# Designing a minibinder for an Actinomycetes iron transporter

The target is an iron transporter from Actinomycetes, or possibly one domain of it.

Target sequence: MTMNRMTRTALGICLVASASTLALTGCSSSDNASTQSSAAASSDSSAEDARLAPSVCGTPEDDGQNHEIPVGDADEGPFHMEANYFQPGDMAFDGGMMPAYADSIAHIELDVKVNEEGTKYGWSVDETPADLNIDYTVTDKSGKEIVKGMFMEMNAADGSHYGTNIPKSAEAAGLVGSLENPGEYTVTFHIAPPKNYGLHQDKRTGIEATEWFAPFDVSMDWLYTAEQKKCIVDDPRA

Starting binder: SFEELRRRALEALRIAVENADALDEETRSQVEFLLRQAKEYLARGEFKYDSDRRVWGHMLALLRHILEQVRKRRAA

All structures and binding changes here are computed, and none is measured in the lab.

## 1. H58N and A61G

In the binder's third helix, H58 rests against target V56, I69 and P70 and hydrogen-bonds to Q228, while A61 meets target P54 and S55. For this mutant, predicted binding persists essentially unchanged, so the starting design remains the current lead.

N58 keeps P70 and the hydrogen bond, but G61 only grazes the target. The binder shifts and its K48 pairs with target D75, perhaps offsetting the lost packing.

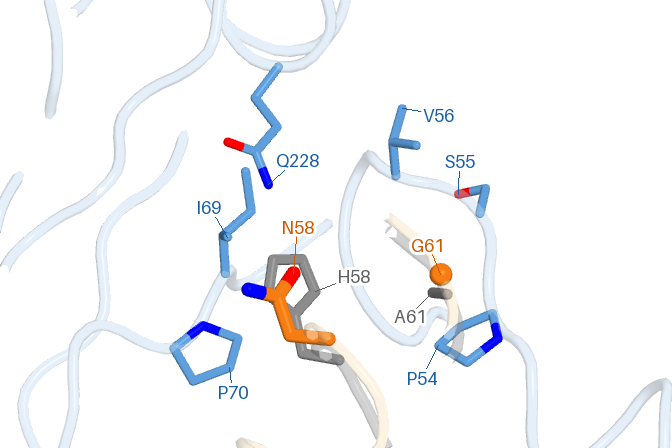
H58N and A61G near target P54, S55, V56, I69, P70 and Q228, with old side chains gray, new ones orange and target residues blue. Throughout, dashed lines are the polar contacts of just the one model drawn; the description keeps to bonds found in a majority of the models.

## 2. L5R and K39R

Binder L5, in the first helix, has no lasting target contact, and K39, in the second, brushes target C14. Introduced together, these swaps are predicted to be neutral and are not kept.

Neither arginine finds a partner. Binder R36 loses its salt bridge to target E184, and H58 its bond to target Q228, suggesting that neither link is essential.

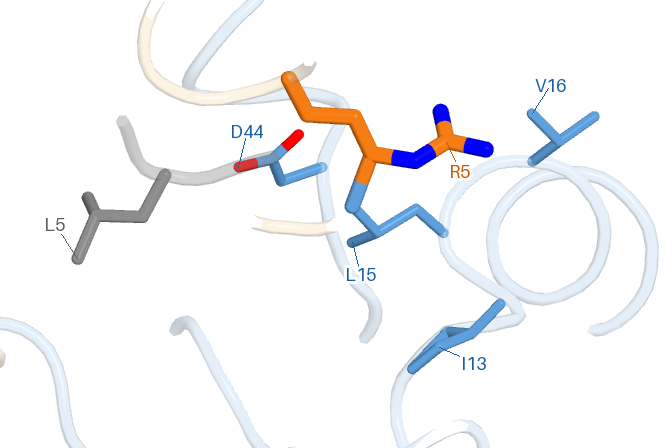
L5R near target I13, L15, V16 and D44, with the old binder overlaid on the new pose.

## 3. L42F and R54Y

Binder L42, in the second helix, is free of the target. R54, in the third, forms salt bridges with target E68 and E82 and a hydrogen bond with N84. The mutant's modelled interface binds about the same, and the current lead stands.

F42 reaches target A23 and Y54 lies against target R51. These aromatic contacts may compensate for the lost charge pairs.

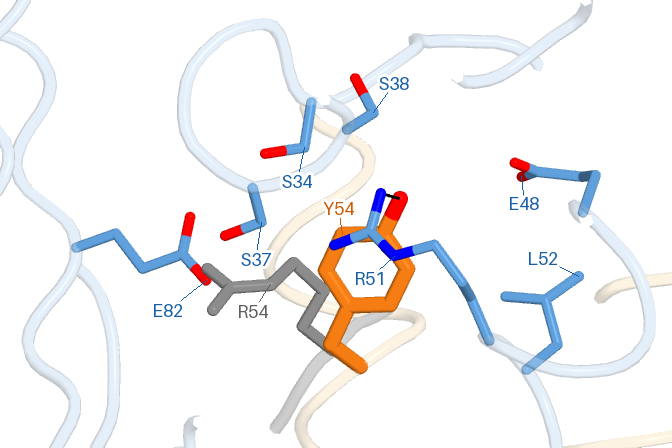
R54Y among target E48, R51, L52 and E82.

## 4. L10V and V55G

Binder L10, in the first helix, makes no regular target contact, while V55, in the third, sits against target G72. Predicted binding is weaker than the current lead's, and the mutant is dropped.

Neither new residue engages the target, and binder Y41 and R44 lose their bonds to the backbone of target D73. Glycine removes packing and tends to loosen helices, making V55G the likelier cause, though it is not tested alone.

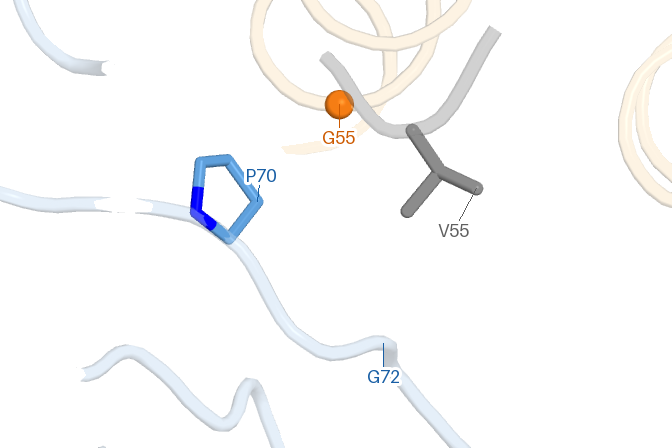
V55G beside target P70 and G72.

## 5. L5M and R14L

Both swaps lie in the binder's first helix, where L5 has no stable partner and R14 skims target L24. The computed verdict is neutral, and neither is kept.

The binder adopts a different pose, with neither new side chain holding the target. The contacts do not explain why that pose fares equally well.

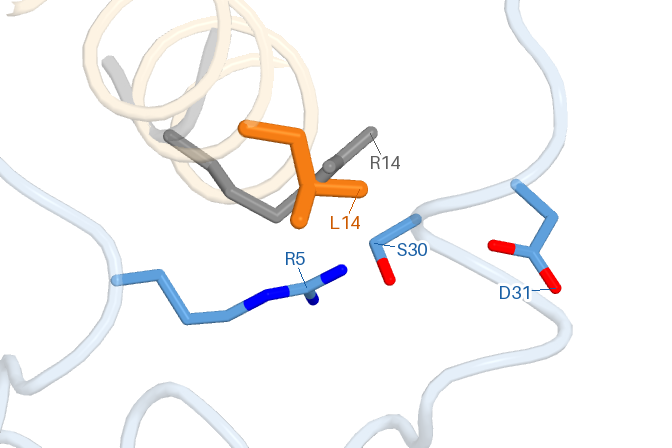
R14L near target R5, S30 and D31, with the old binder overlaid on the new pose.

## 6. E4M and L10E

In the first helix, binder E4 lies near the like charge of target D31, and L10 is unengaged. The prediction is no real change in binding, so the current lead stays.

Neither replacement contacts the target. Binder K48 gains target D75 and V55 gains P70 and D73, while R36, Y41 and R44 lose polar links. These changes may cancel out.

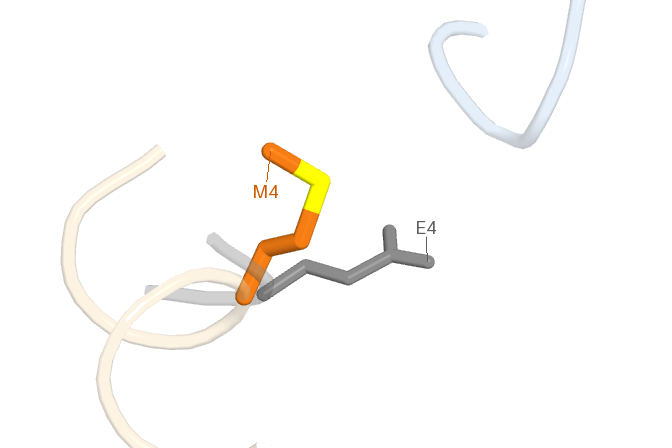
E4M, with the old binder overlaid on the new pose and no target residue close enough to draw.

## 7. L5V and R8H

Binder L5 lacks a partner, whereas R8, a helical turn away, forms a salt bridge with target D31. For this mutant, binding is expected to remain about the same, and it is set aside.

Neither V5 nor H8 keeps hold of the target, so the D31 bridge appears dispensable.

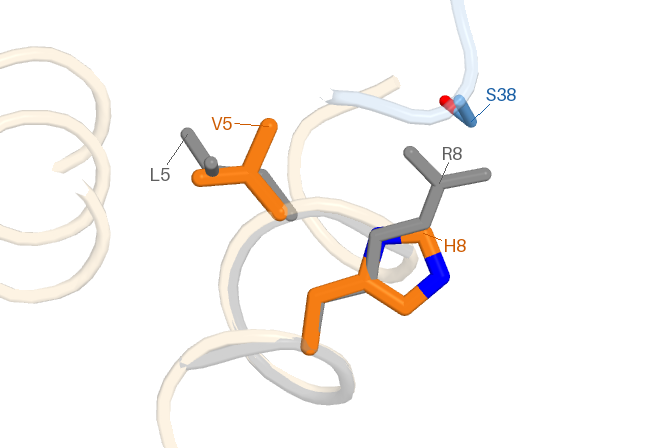
R8H and L5V near target S38, with the old binder overlaid on the new pose.

## 8. S29K and Y49Q

Binder S29, in the second helix, hydrogen-bonds to target K141 and E184. Y49, in the loop before the third helix, bonds to target D75 and lies against both D75 and H80. Together, the swaps are a setback for predicted binding and are discarded.

Both positions lose their contacts, and binder L34 leaves target L223. Lysine may be too long for the serine's site and repelled by K141, while glutamine lacks tyrosine's flat ring. Either could account for the loss.

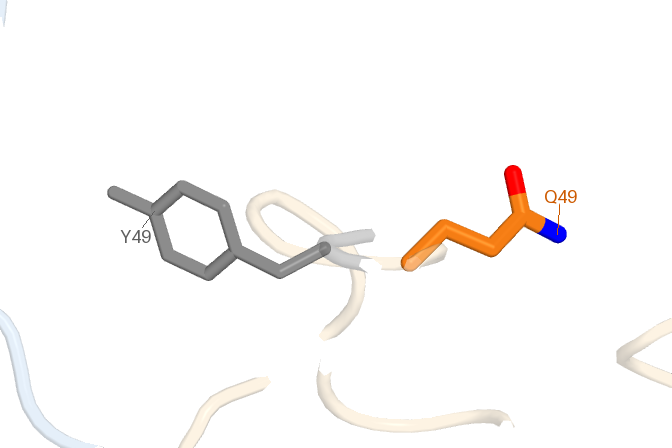
Y49Q, with the old binder overlaid on the new pose and no target residue close enough to draw.

## 9. S1M and D52T

Binder S1 is a free terminal residue. D52, early in the third helix, sits close to another negative charge, target D73. The mutant's interface is predicted to bind better, and it becomes the current lead.

M1 stays unengaged, but T52 hydrogen-bonds to D73 through both side chain and backbone. Binder K48 also pairs with target D75. Replacing repulsion with a small hydrogen-bond donor plausibly explains the gain, although the two swaps are not separated.

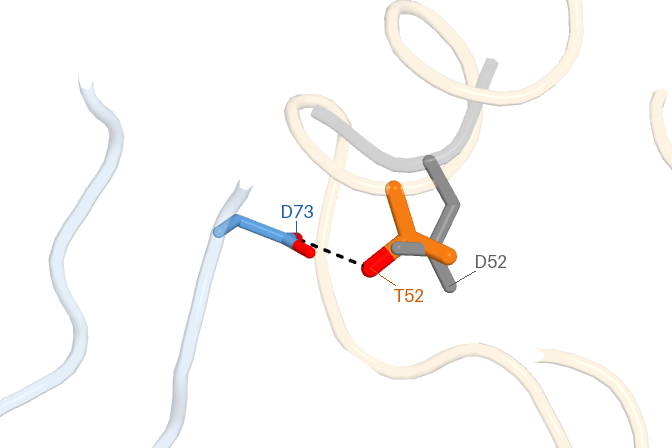
D52T beside target D73.

## 10. R7K and R28H

Binder R7, in the first helix, lightly touches target S28 and S30, while R28, in the second, has no consistent partner. Predicted binding is on par with the current lead's, and the swaps are not kept.

Neither replacement engages the target, consistent with both positions being peripheral.

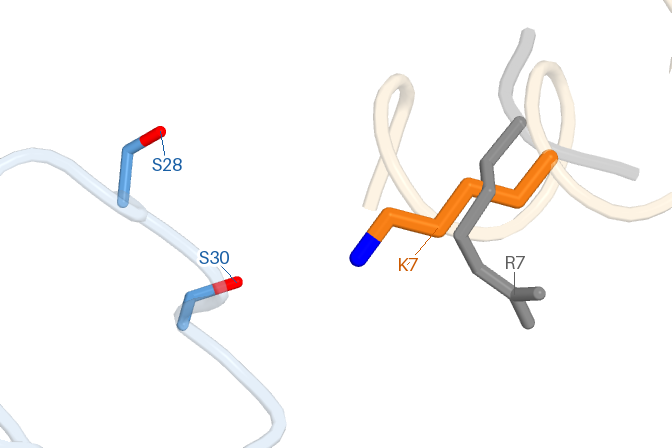
R7K near target S28 and S30.

## 11. Q30H and L67K

Binder Q30, in the second helix, leans on target L223, and L67, in the third, makes no lasting target contact. The computed verdict is a loss, so the current lead stands.

H30 retains L223 and adds hydrogen bonds to target E184, while binder R36 loses its bridge to E184. K67 finds no partner. The contacts do not readily explain the decline; one possibility is that lysine disrupts packing within the binder.

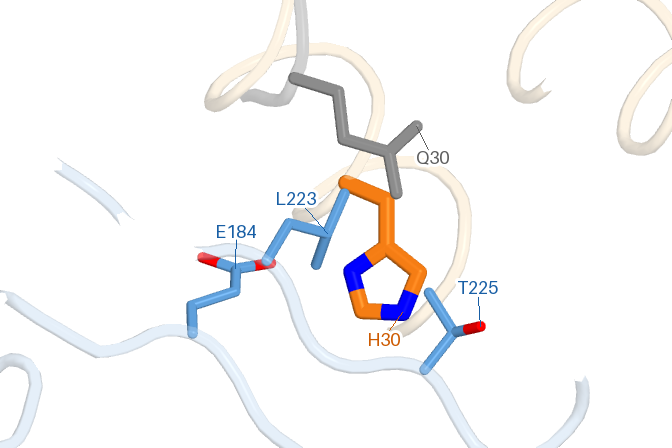
Q30H among target E184, L223 and T225.

## 12. Q37I and E40N

In the binder's second helix, Q37 grazes target V71 and D221, and E40 places its negative charge near D221. This mutant is predicted to be a better binder and becomes the current lead.

I37 settles against D221, which neutral N40 only brushes. Binder R36 switches its salt bridge from target E184 to D221, and the backbone of binder Q30 bonds to E184. Closer packing and reduced repulsion could both contribute.

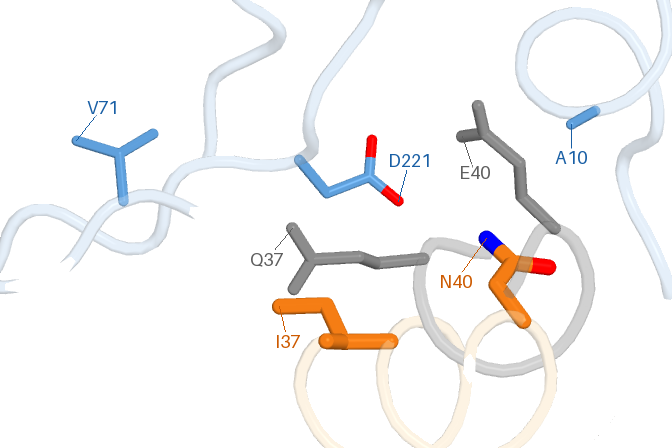
Q37I and E40N near target A10, V71 and D221.

## 13. L13V and R64N

Neither binder L13, in the first helix, nor R64, in the third, holds the target. For this mutant, predicted binding deteriorates, and it is dropped.

The replacements also lack partners, and binder S51 loses its packing against target D73. Valine and asparagine favor helices less than the residues they replace, so the effect may arise within the binder.

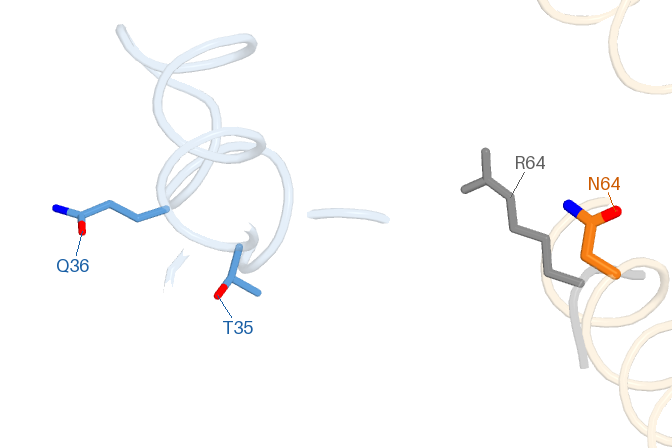
R64N near target T35 and Q36.

## 14. L35E and K39L

Binder L35 and K39 lie in the second helix without regular target contacts. Introduced together, the swaps are neutral for predicted binding and are not retained.

Both positions remain unengaged. Binder R8 loses the salt bridge it makes to target D49 in the current lead, again suggesting that its pairing matters little.

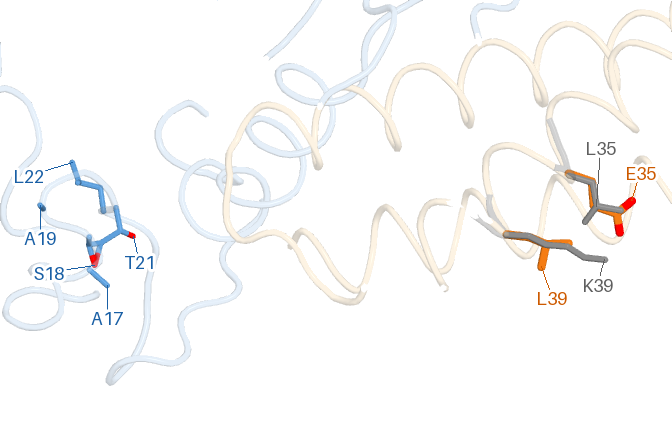
K39L and L35E near target A17, S18, A19, T21 and L22.

## 15. R14H and E26I

Binder R14, in the first helix, now has no target partner, and E26, in the second, skims target E184. The modelled interface binds much as before, leaving the current lead in place.

H14 stays free and I26 only grazes E184. Removing a negative charge apparently offers little at so marginal a contact.

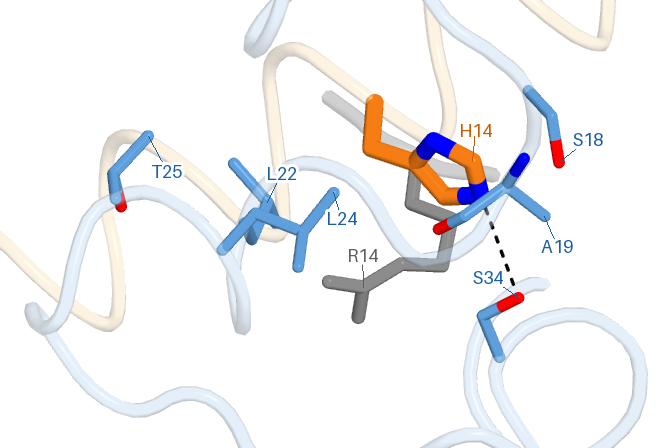
R14H near target S18, A19, L22, L24, T25 and S34.

## 16. Y49F and T52Y

The binder's loop residue Y49 bonds to target D75 and rests against D75 and H80, while nearby T52 bonds to target D73. Predicted binding is far weaker than the current lead's, and the mutant is rejected.

F49 keeps H80 but, lacking a hydroxyl, loses D75. Y52 loses the D73 bonds, perhaps because its ring cannot fit where threonine does, and binder V55 leaves target G72. Losing neighboring polar anchors together probably explains the large decline.

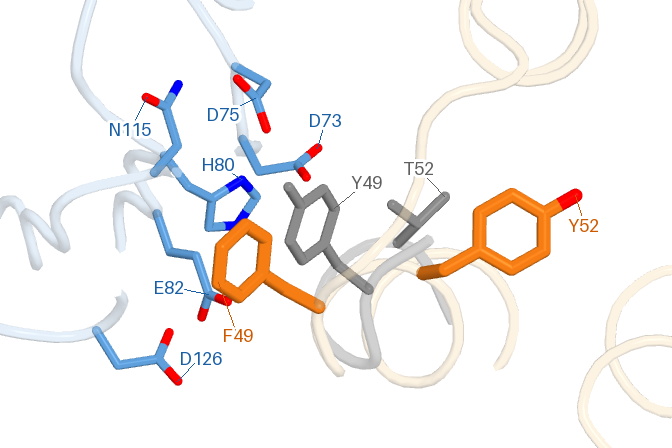
Y49F and T52Y near target D73, D75, H80 and E82.

## What this target wants from a binder

The best design comes from mutant 12 and carries S1M, Q37I, E40N and D52T. It is predicted to bind far better than the starting design, with a confidently modelled interface.

Final binder: MFEELRRRALEALRIAVENADALDEETRSQVEFLLRIAKNYLARGEFKYDSTRRVWGHMLALLRHILEQVRKRRAA

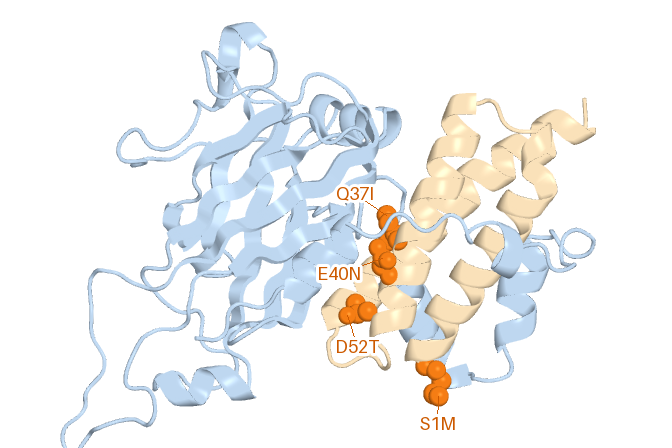
The final complex, with the target pale blue, the binder pale orange and the side chains that differ from the start as orange spheres.

The predictions favor an interface carried by the binder's second and third helices and their connecting loop. Around target D73, D75 and H80, they favor hydrogen-bond donors and positive charges: binder Y41, R44, K48, Y49, S51 and a small polar T52. Near target D221, they favor a hydrophobic I37 and an uncharged N40, with R36 supplying the opposite charge.

Binder S29 offers a compact hydrogen-bonding group to target K141 and E184. Packing comes from binder F33 and L34 around target L223, V55 against target G72, and H58, L62 and H65 around target V56, though several of these positions are never varied.

The predictions argue against acidic side chains facing target D73 or D221. Since every swap is tested in a pair, the other cautions are tentative: avoid replacing binder S29 or Y49, adding bulk at 52, or placing glycine at 55. Even residues without target contacts, such as binder L13, R64 and L67, may be needed to support the helices that present the interface.